Biochemist: The target is a bacterial 4-vinyl reductase: MGLIQEVAQTHRPILGNDIPLLVFRVFRHFSAGYVEEVLGRGAAVVFQNGGRELGKEAGQMLYKPNTDDYLKEVVQFVRDSRIGILIPRQLDDKLLVVDLDECITCAGMASISKRICHFEVGFVAGITEILIKKKPKAYETKCGANGEGTCQVTVELG

The starting minibinder is: LSGLAVLRNSLSALKLYDGDFTEEDVKDMAKNAAKHAGNSKGTKELLAETKAYKKEAKAAGASKELLESLDIVEDTLKDMIKEHEAKEAQ

Backbone model:
Amino acid sequence: MGLIQEVAQTHRPILGNDIPLLVFRVFRHFSAGYVEEVLGRGAAVVFQNGGRELGKEAGQMLYKPNTDDYLKEVVQFVRDSRIGILIPRQLDDKLLVVDLDECITCAGMASISKRICHFEVGFVAGITEILIKKKPKAYETKCGANGEGTCQVTVELG
Amino acid sequence: LSGLAVLRNSLSALKLYDGDFTEEDVKDMAKNAAKHAGNSKGTKELLAETKAYKKEAKAAGASKELLESLDIVEDTLKDMIKEHEAKEAQ
């Protein structure tokens, strides 16, 4: 049983299972801020590895032998989970480039002059790892928190 | 948040995510710990802790990547000690 299945079990008969986006953002940004206080730039690695574990688990659940069908399943999952709107911009033998519009972490934020969607970078890396069967190098090439209009992840395939 | 606490968490992260940090990340983690120590005396304590950790890690068969990262931490803390001492002499 994977972590997604373990945390999906709930008992909230009075309050329900829906929460405002602000609650997620408070938990994410305050947690990330403290990890950054402790680790400096190393905080990105921690969050990327957490995201990569989610991406691998979700990718295994969504796997299709055809690459295009696999990516369609991933796009639908990200949208259904309201993580954002994942848009593949480029896929060739060297790069996967995806935008994450309406990113749960940063969409609508005023610029804080830095790229911060480390967990989401990790998630895309984990999804890609299921496809190529090795840990890829991934990085954020645009971030809404850096005033760049959307979040964009670039993954090196090989 | 003490310099020693920052250092110990940083050393744990280096081991847990071995191979995932760049040299620049490792330098920044060490500088962050030295800043929280706030002076040369505290930073010397961090250096001593790092040397002890490196000795134990080497005896336990730590990877080449981890040992190289610990060298970078050690060298960075030495530089930060000099920086603190220069400010304290003013």

Structural biologist: Every structure and binding effect here is predicted, not measured.

Biochemist: Binder F21, in a loop, rests on target G42 and V45, while H36, in helix 2, hydrogen-bonds to target E37. What's the binding outcome of F to A at position 21 plus H to L at position 36?

Structural biologist: A large predicted reduction, with no reliable pose. Alanine lacks the ring and leucine's side chain cannot hydrogen-bond, so either could be responsible.

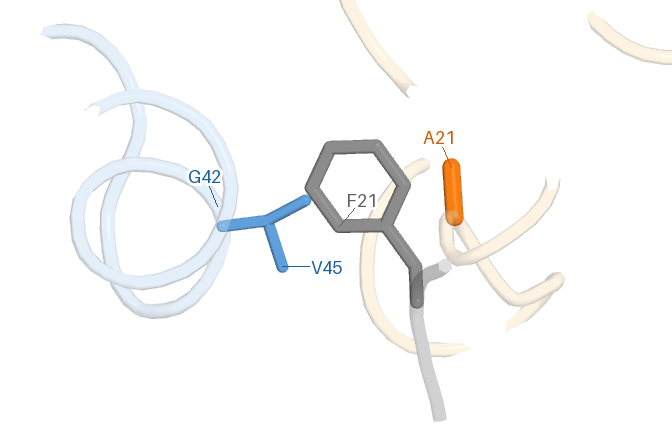
F to A at position 21 beside target G42 and V45, with old side chains gray, new ones orange and target residues blue. The close-ups each come from a single predicted structure, whose polar contacts are dashed; the text follows the consensus of the predictions, so the two can differ.

Biochemist: Loop residue Y17 covers target V45, V46 and N49, and D25 salt-bridges target R41. Before I order Y to I at position 17 with D to Q at position 25, do they hurt binding?

Structural biologist: Yes, predicted binding suffers badly, and the placement becomes uncertain. Isoleucine probably covers less surface, and glutamine has no charge to offer the arginine.

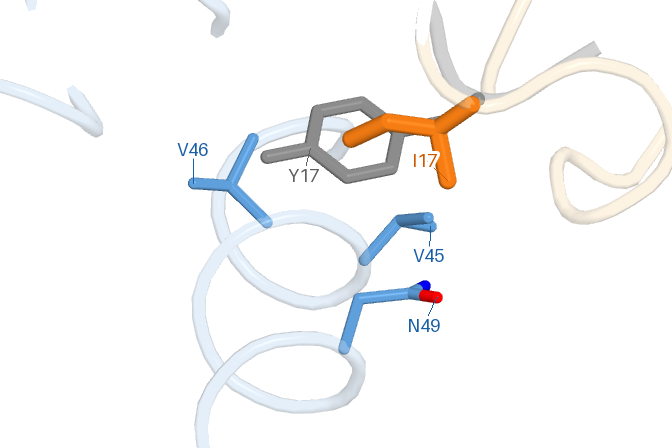
Y to I at position 17 beside target V45, V46 and N49.

Biochemist: M29, in helix 2, touches target L39 and G42. Would M to Q at position 29 help or hurt, alongside H to Y at position 36, the partner of target E37?

Structural biologist: Hurt, severely, in the prediction. No dependable complex emerges. A polar amide may suit that nonpolar patch poorly, or tyrosine may be too long.

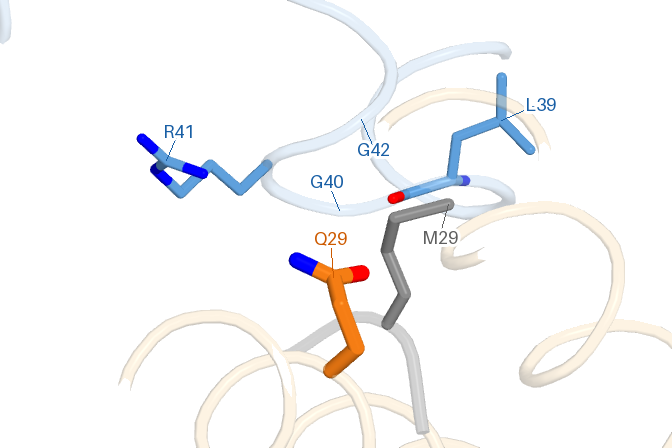
M to Q at position 29 near target L39, R41 and G42.

Biochemist: A13, in helix 1, meets target L39, and E24 packs and salt-bridges with target R41. True or false: A to L at position 13 with E to D at position 24 outperforms the incumbent.

Structural biologist: False, it is predicted to underperform badly, without a settled pose. Leucine might crowd the interface, and aspartate keeps the charge but shortens its reach.

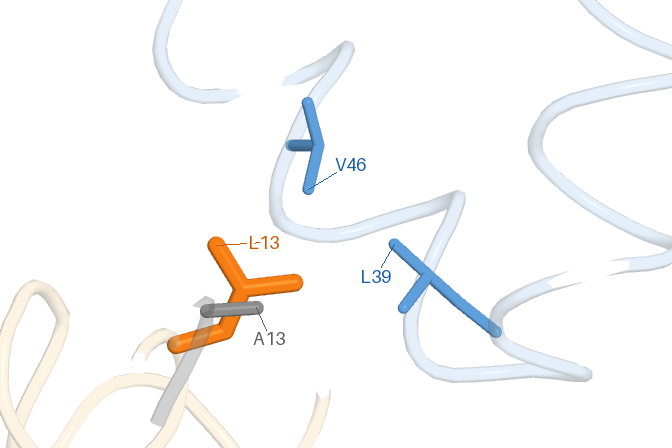
A to L at position 13 beside target L39 and V46.

Biochemist: S10 grazes target V38 and L39, and F21 lies on target G42 and V45. What comes of S to A at position 10 with F to L at position 21?

Structural biologist: A steep drop in predicted binding, and no trustworthy placement. Since S10 contributes little contact, I suspect the lost ring: hydrophobicity alone may not suffice.

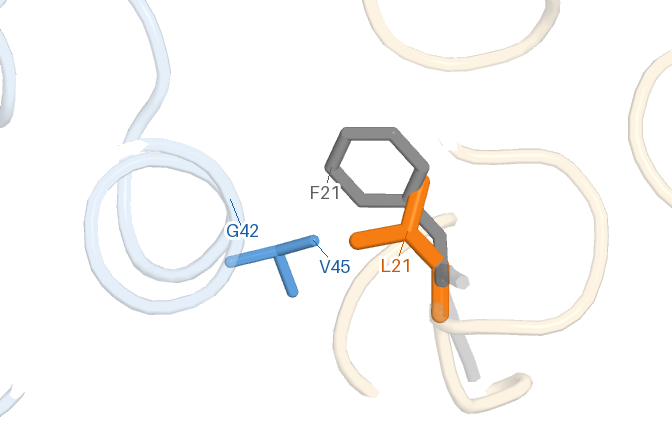
F to L at position 21 beside target G42 and V45.

Biochemist: Before I order F to A at position 21 with D to S at position 25, changing contacts to target G42, V45 and R41, does binding suffer?

Structural biologist: Yes, heavily, according to the prediction, which cannot place this mutant convincingly. Removing a ring and a charge together probably costs both packing and electrostatic attraction.

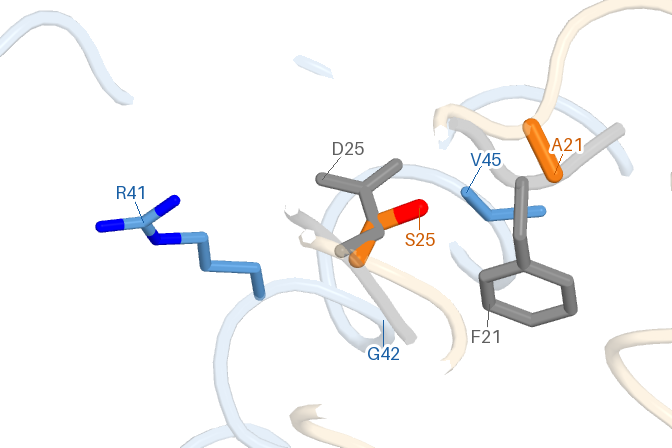
F to A at position 21 and D to S at position 25 near target R41, G42 and V45.

Biochemist: N9 leans on target V38, and Y17 on target V45, V46 and N49. Would N to Y at position 9 with Y to L at position 17 help or hurt?

Structural biologist: Hurt, by a wide computed margin, leaving the pose unresolved. Position 9 may lack room for a ring, while position 17 may need one.

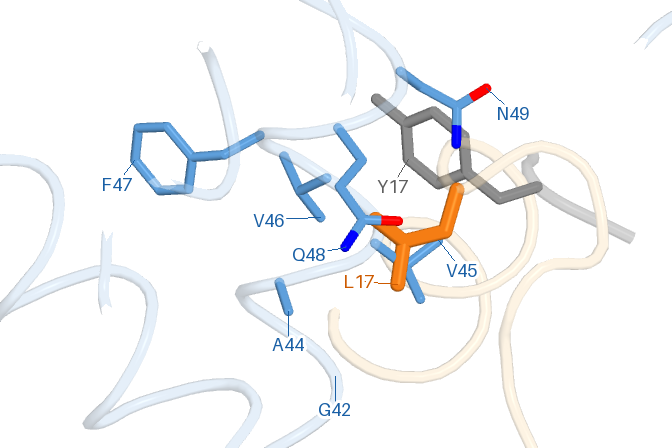
Y to L at position 17, overlaid on the earlier pose, near target V45, V46 and N49.

Biochemist: Now Y to L at position 17 comes with M to S at position 29, which touches target L39 and G42. True or false: this beats the incumbent.

Structural biologist: False, it is predicted to fall far short, with no clear docking arrangement. Shrinking both side chains probably leaves too little nonpolar surface.

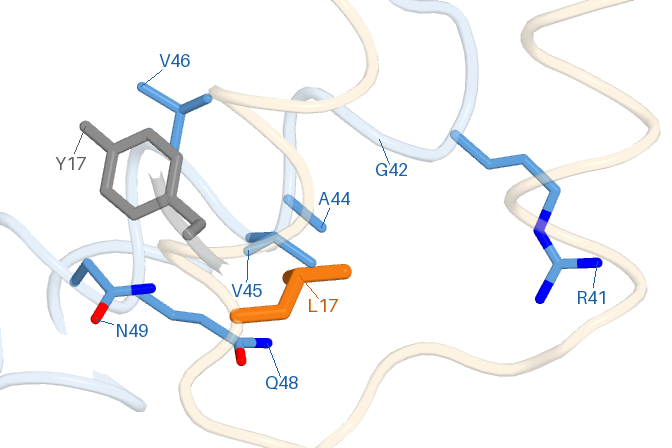
Y to L at position 17, overlaid on the earlier pose, near target G42, V45, V46 and N49.

Biochemist: L7 has no consistent target contact, and A13 touches target L39. What's the outcome of L to N at position 7 with A to V at position 13?

Structural biologist: A large predicted improvement, so both mutations enter the incumbent. V13 keeps target L39 and also reaches V46, while N7 makes no lasting contact. Valine's two extra methyl groups plausibly fill a hydrophobic gap, though I cannot separate the mutations' effects.

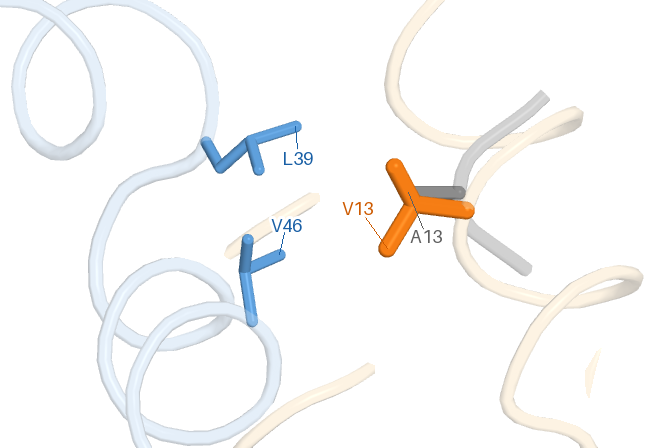
A to V at position 13 beside target L39 and V46.

Biochemist: Y17 still covers target V45, V46 and N49. N32 hydrogen-bonds to the backbone of target E37 and V38 and touches G40. Before I order Y to K at position 17 with N to D at position 32, do they hurt?

Structural biologist: Yes, predicted binding collapses, and no pose is credible. Lysine brings charge to two valines, and aspartate cannot donate the side-chain hydrogen bonds that backbone carbonyls accept. Either could explain it.

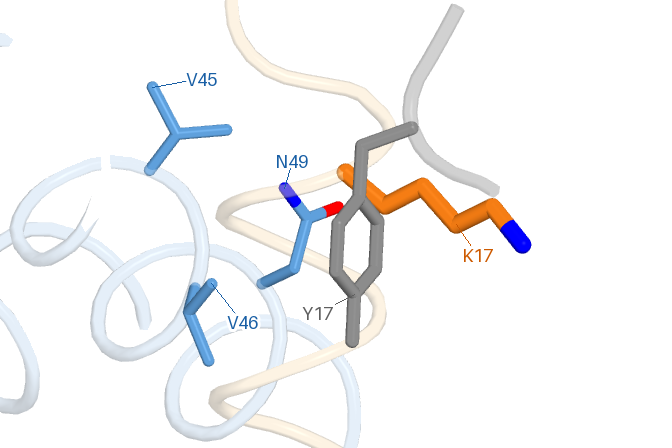
Y to K at position 17, overlaid on the earlier pose, beside target V45, V46 and N49.

Biochemist: V13 and Y17 share target V46, and also reach L39 and V45, respectively. Would V to I at position 13 with Y to Q at position 17 help or hurt?

Structural biologist: Hurt, greatly, as modelled, with the orientation left in doubt. Every mutant lacking Y17 has fared badly, so isoleucine may not be to blame.

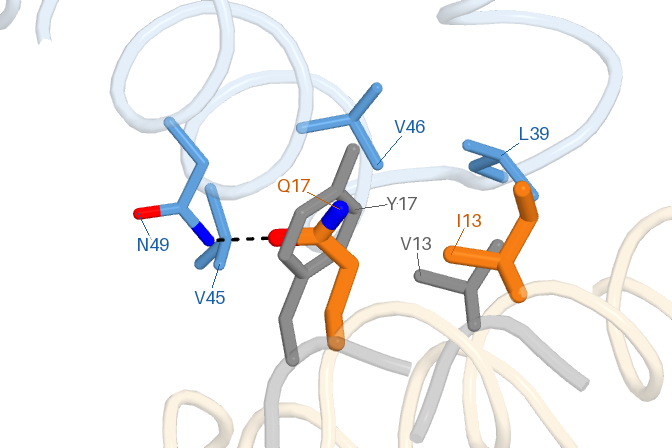
V to I at position 13 and Y to Q at position 17 near target L39, V45, V46 and N49.

Biochemist: F21 now rests on target V45, while D28 lies against target R41 and hydrogen-bonds to its backbone. True or false: F to I at position 21 with D to N at position 28 outperforms the incumbent.

Structural biologist: False, it is expected to do much worse, and its placement is unreliable. Branched isoleucine may not replace a flat ring, and asparagine removes a negative charge near the arginine.

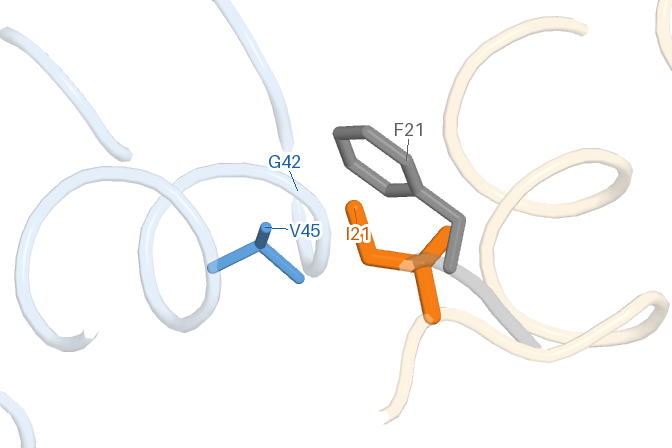
F to I at position 21, overlaid on the earlier pose, beside target G42 and V45.

Biochemist: What about F to I at position 21 with M to T at position 29, which currently meet target V45, L39 and G42?

Structural biologist: A sharp predicted reduction, again without a convincing complex. The missing ring could suffice, though short threonine probably also fills less space than methionine.

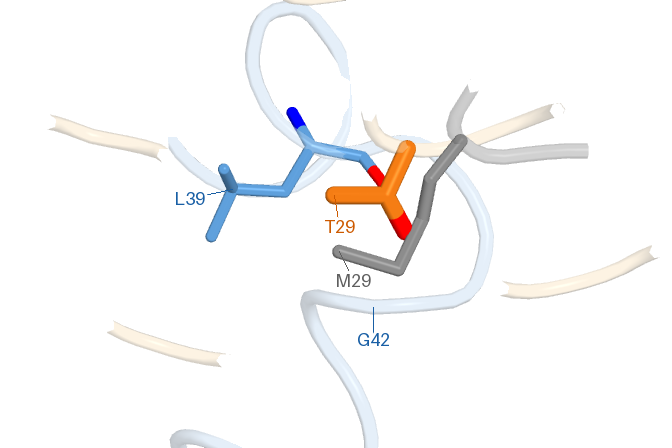
M to T at position 29 beside target L39 and G42.

Biochemist: L1 touches target Y34, E37 and V38, and N9 touches V38. Before I order L to Q at position 1 with N to T at position 9, do they hurt?

Structural biologist: No, the prediction is essentially neutral, and the incumbent stays. Q1 makes no persistent contact, T9 keeps target V38, and V13 loses target V46. The terminal leucine seems dispensable, and the V46 contact may not be the whole explanation for the earlier gain.

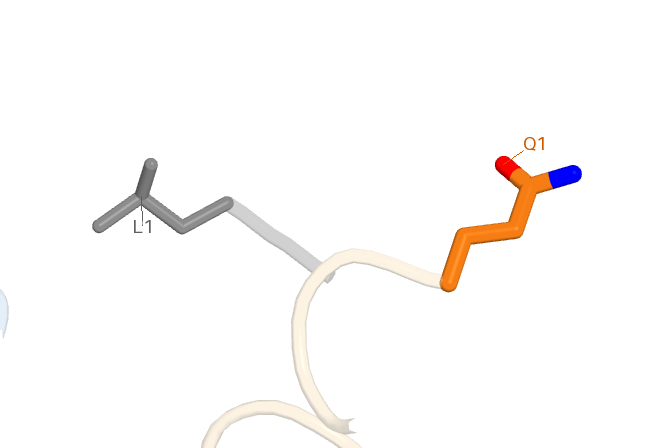
L to Q at position 1, with the old binder overlaid on the new pose and no target residue near enough to draw.

Biochemist: D28 and N32 bond to the target backbone, at R41 and at E37 and V38, respectively. Would D to E at position 28 with N to S at position 32 help or hurt?

Structural biologist: Hurt, substantially, by prediction, with no secure pose. One side chain lengthens and the other shortens, and backbone hydrogen bonds probably demand precise reach.

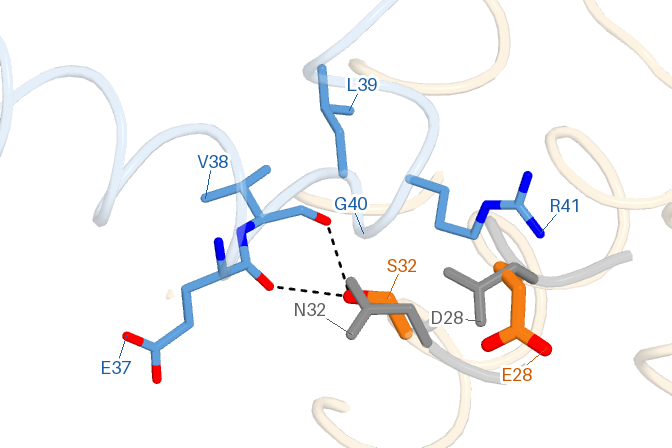
D to E at position 28 and N to S at position 32 near target E37, V38, G40 and R41.

Biochemist: V13 contacts target L39 and V46. D20 touches target V45, hydrogen-bonds to N49 and salt-bridges K135. True or false: V to A at position 13 with D to P at position 20 beats the incumbent.

Structural biologist: False, it is predicted to trail far behind and cannot be placed reliably. The starting design had a defined pose with A13, so I also suspect proline, which removes the carboxylate and constrains the loop.

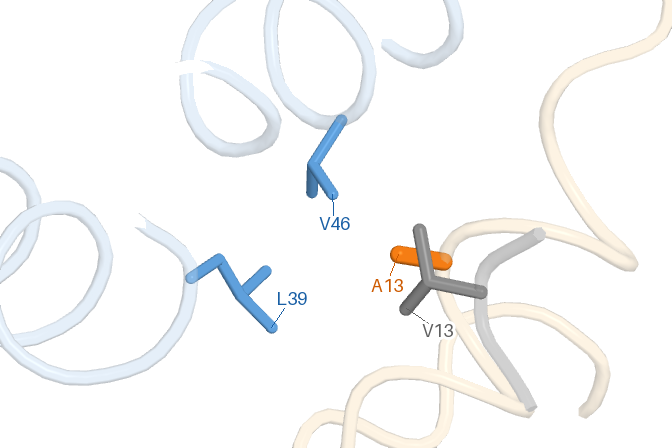
V to A at position 13 beside target L39 and V46.

Biochemist: N9 meets target V38, and N32 bonds to the backbone there and at E37. What's the outcome of N to Q at position 9 with N to D at position 32?

Structural biologist: A major predicted loss, with the binding mode undetermined. Aspartate may be repelled by target E37 and nearby carbonyls, although longer glutamine could contribute.

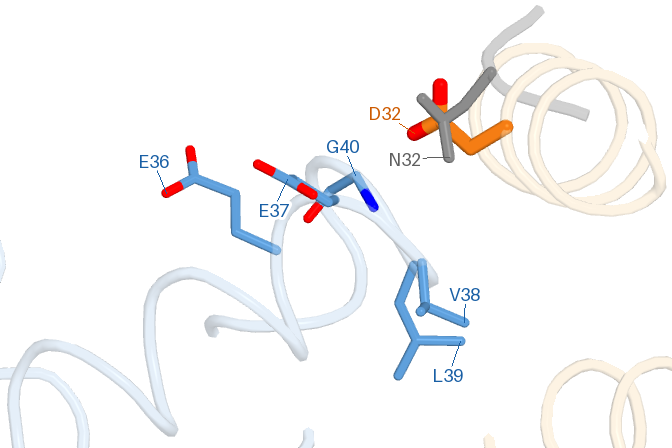
N to D at position 32 near target E36, E37, V38 and G40.

Biochemist: V6 sits against target V38, while L16 has no regular target contact. Before I order V to A at position 6 with L to K at position 16, do they hurt?

Structural biologist: No, they are predicted to help greatly, and both are kept. A6 only brushes target V38, K16 makes no stable contact, and M29 loses target L39. These contacts don't explain the gain. Alanine and lysine both suit helices, so an effect on helix 1 is conceivable.

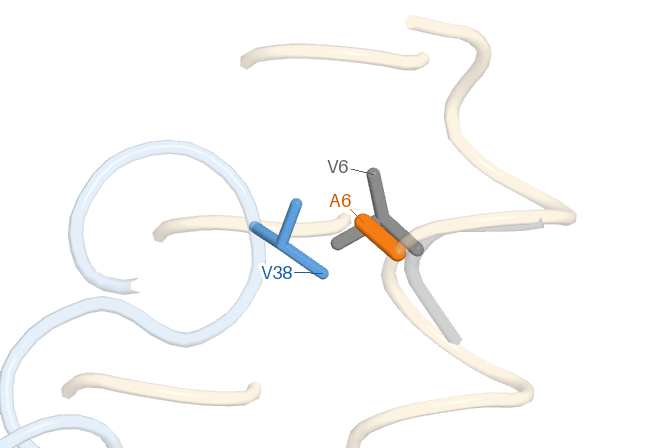
V to A at position 6 beside target V38.

Biochemist: Which design comes out best overall?

Structural biologist: That mutant, carrying A6, N7, V13 and K16. It has a confidently modelled interface and far better predicted binding than the start: LSGLAANRNSLSVLKKYDGDFTEEDVKDMAKNAAKHAGNSKGTKELLAETKAYKKEAKAAGASKELLESLDIVEDTLKDMIKEHEAKEAQ

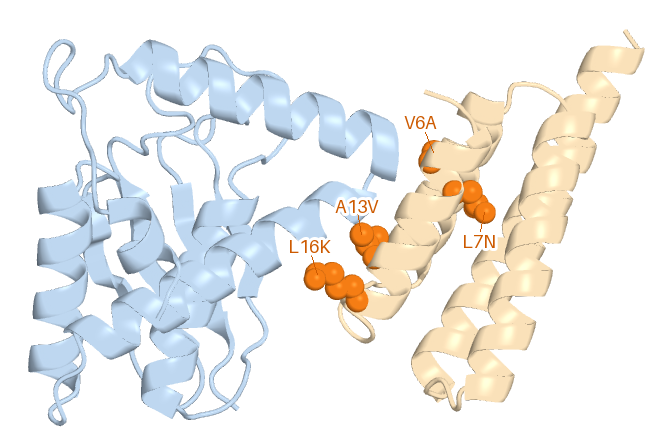
The final complex, with the target pale blue, the binder pale orange and side chains differing from the start as orange spheres.

Biochemist: So what does this target want from a binder?

Structural biologist: The predictions favor nonpolar cover for target V38, L39, G42, V45 and V46. That means aromatic Y17 and F21, compact V13 and long M29, with asparagine or threonine apparently acceptable at position 9.

Around that patch, they favor acidic E24, D25 and D28 beside target R41, and D20 facing target N49 and K135. N32 and H36 supply hydrogen bonds to the target backbone around E37.

They argue against removing either ring, shortening M29 or making it polar, neutralizing the acids, putting proline at position 20, or changing the reach or charge of the backbone-bonding side chains. Mutations always came in pairs, so each individual preference is an inference. Positions with little contact deserve attention too, since both predicted gains included replacing a leucine outside the interface with a polar residue.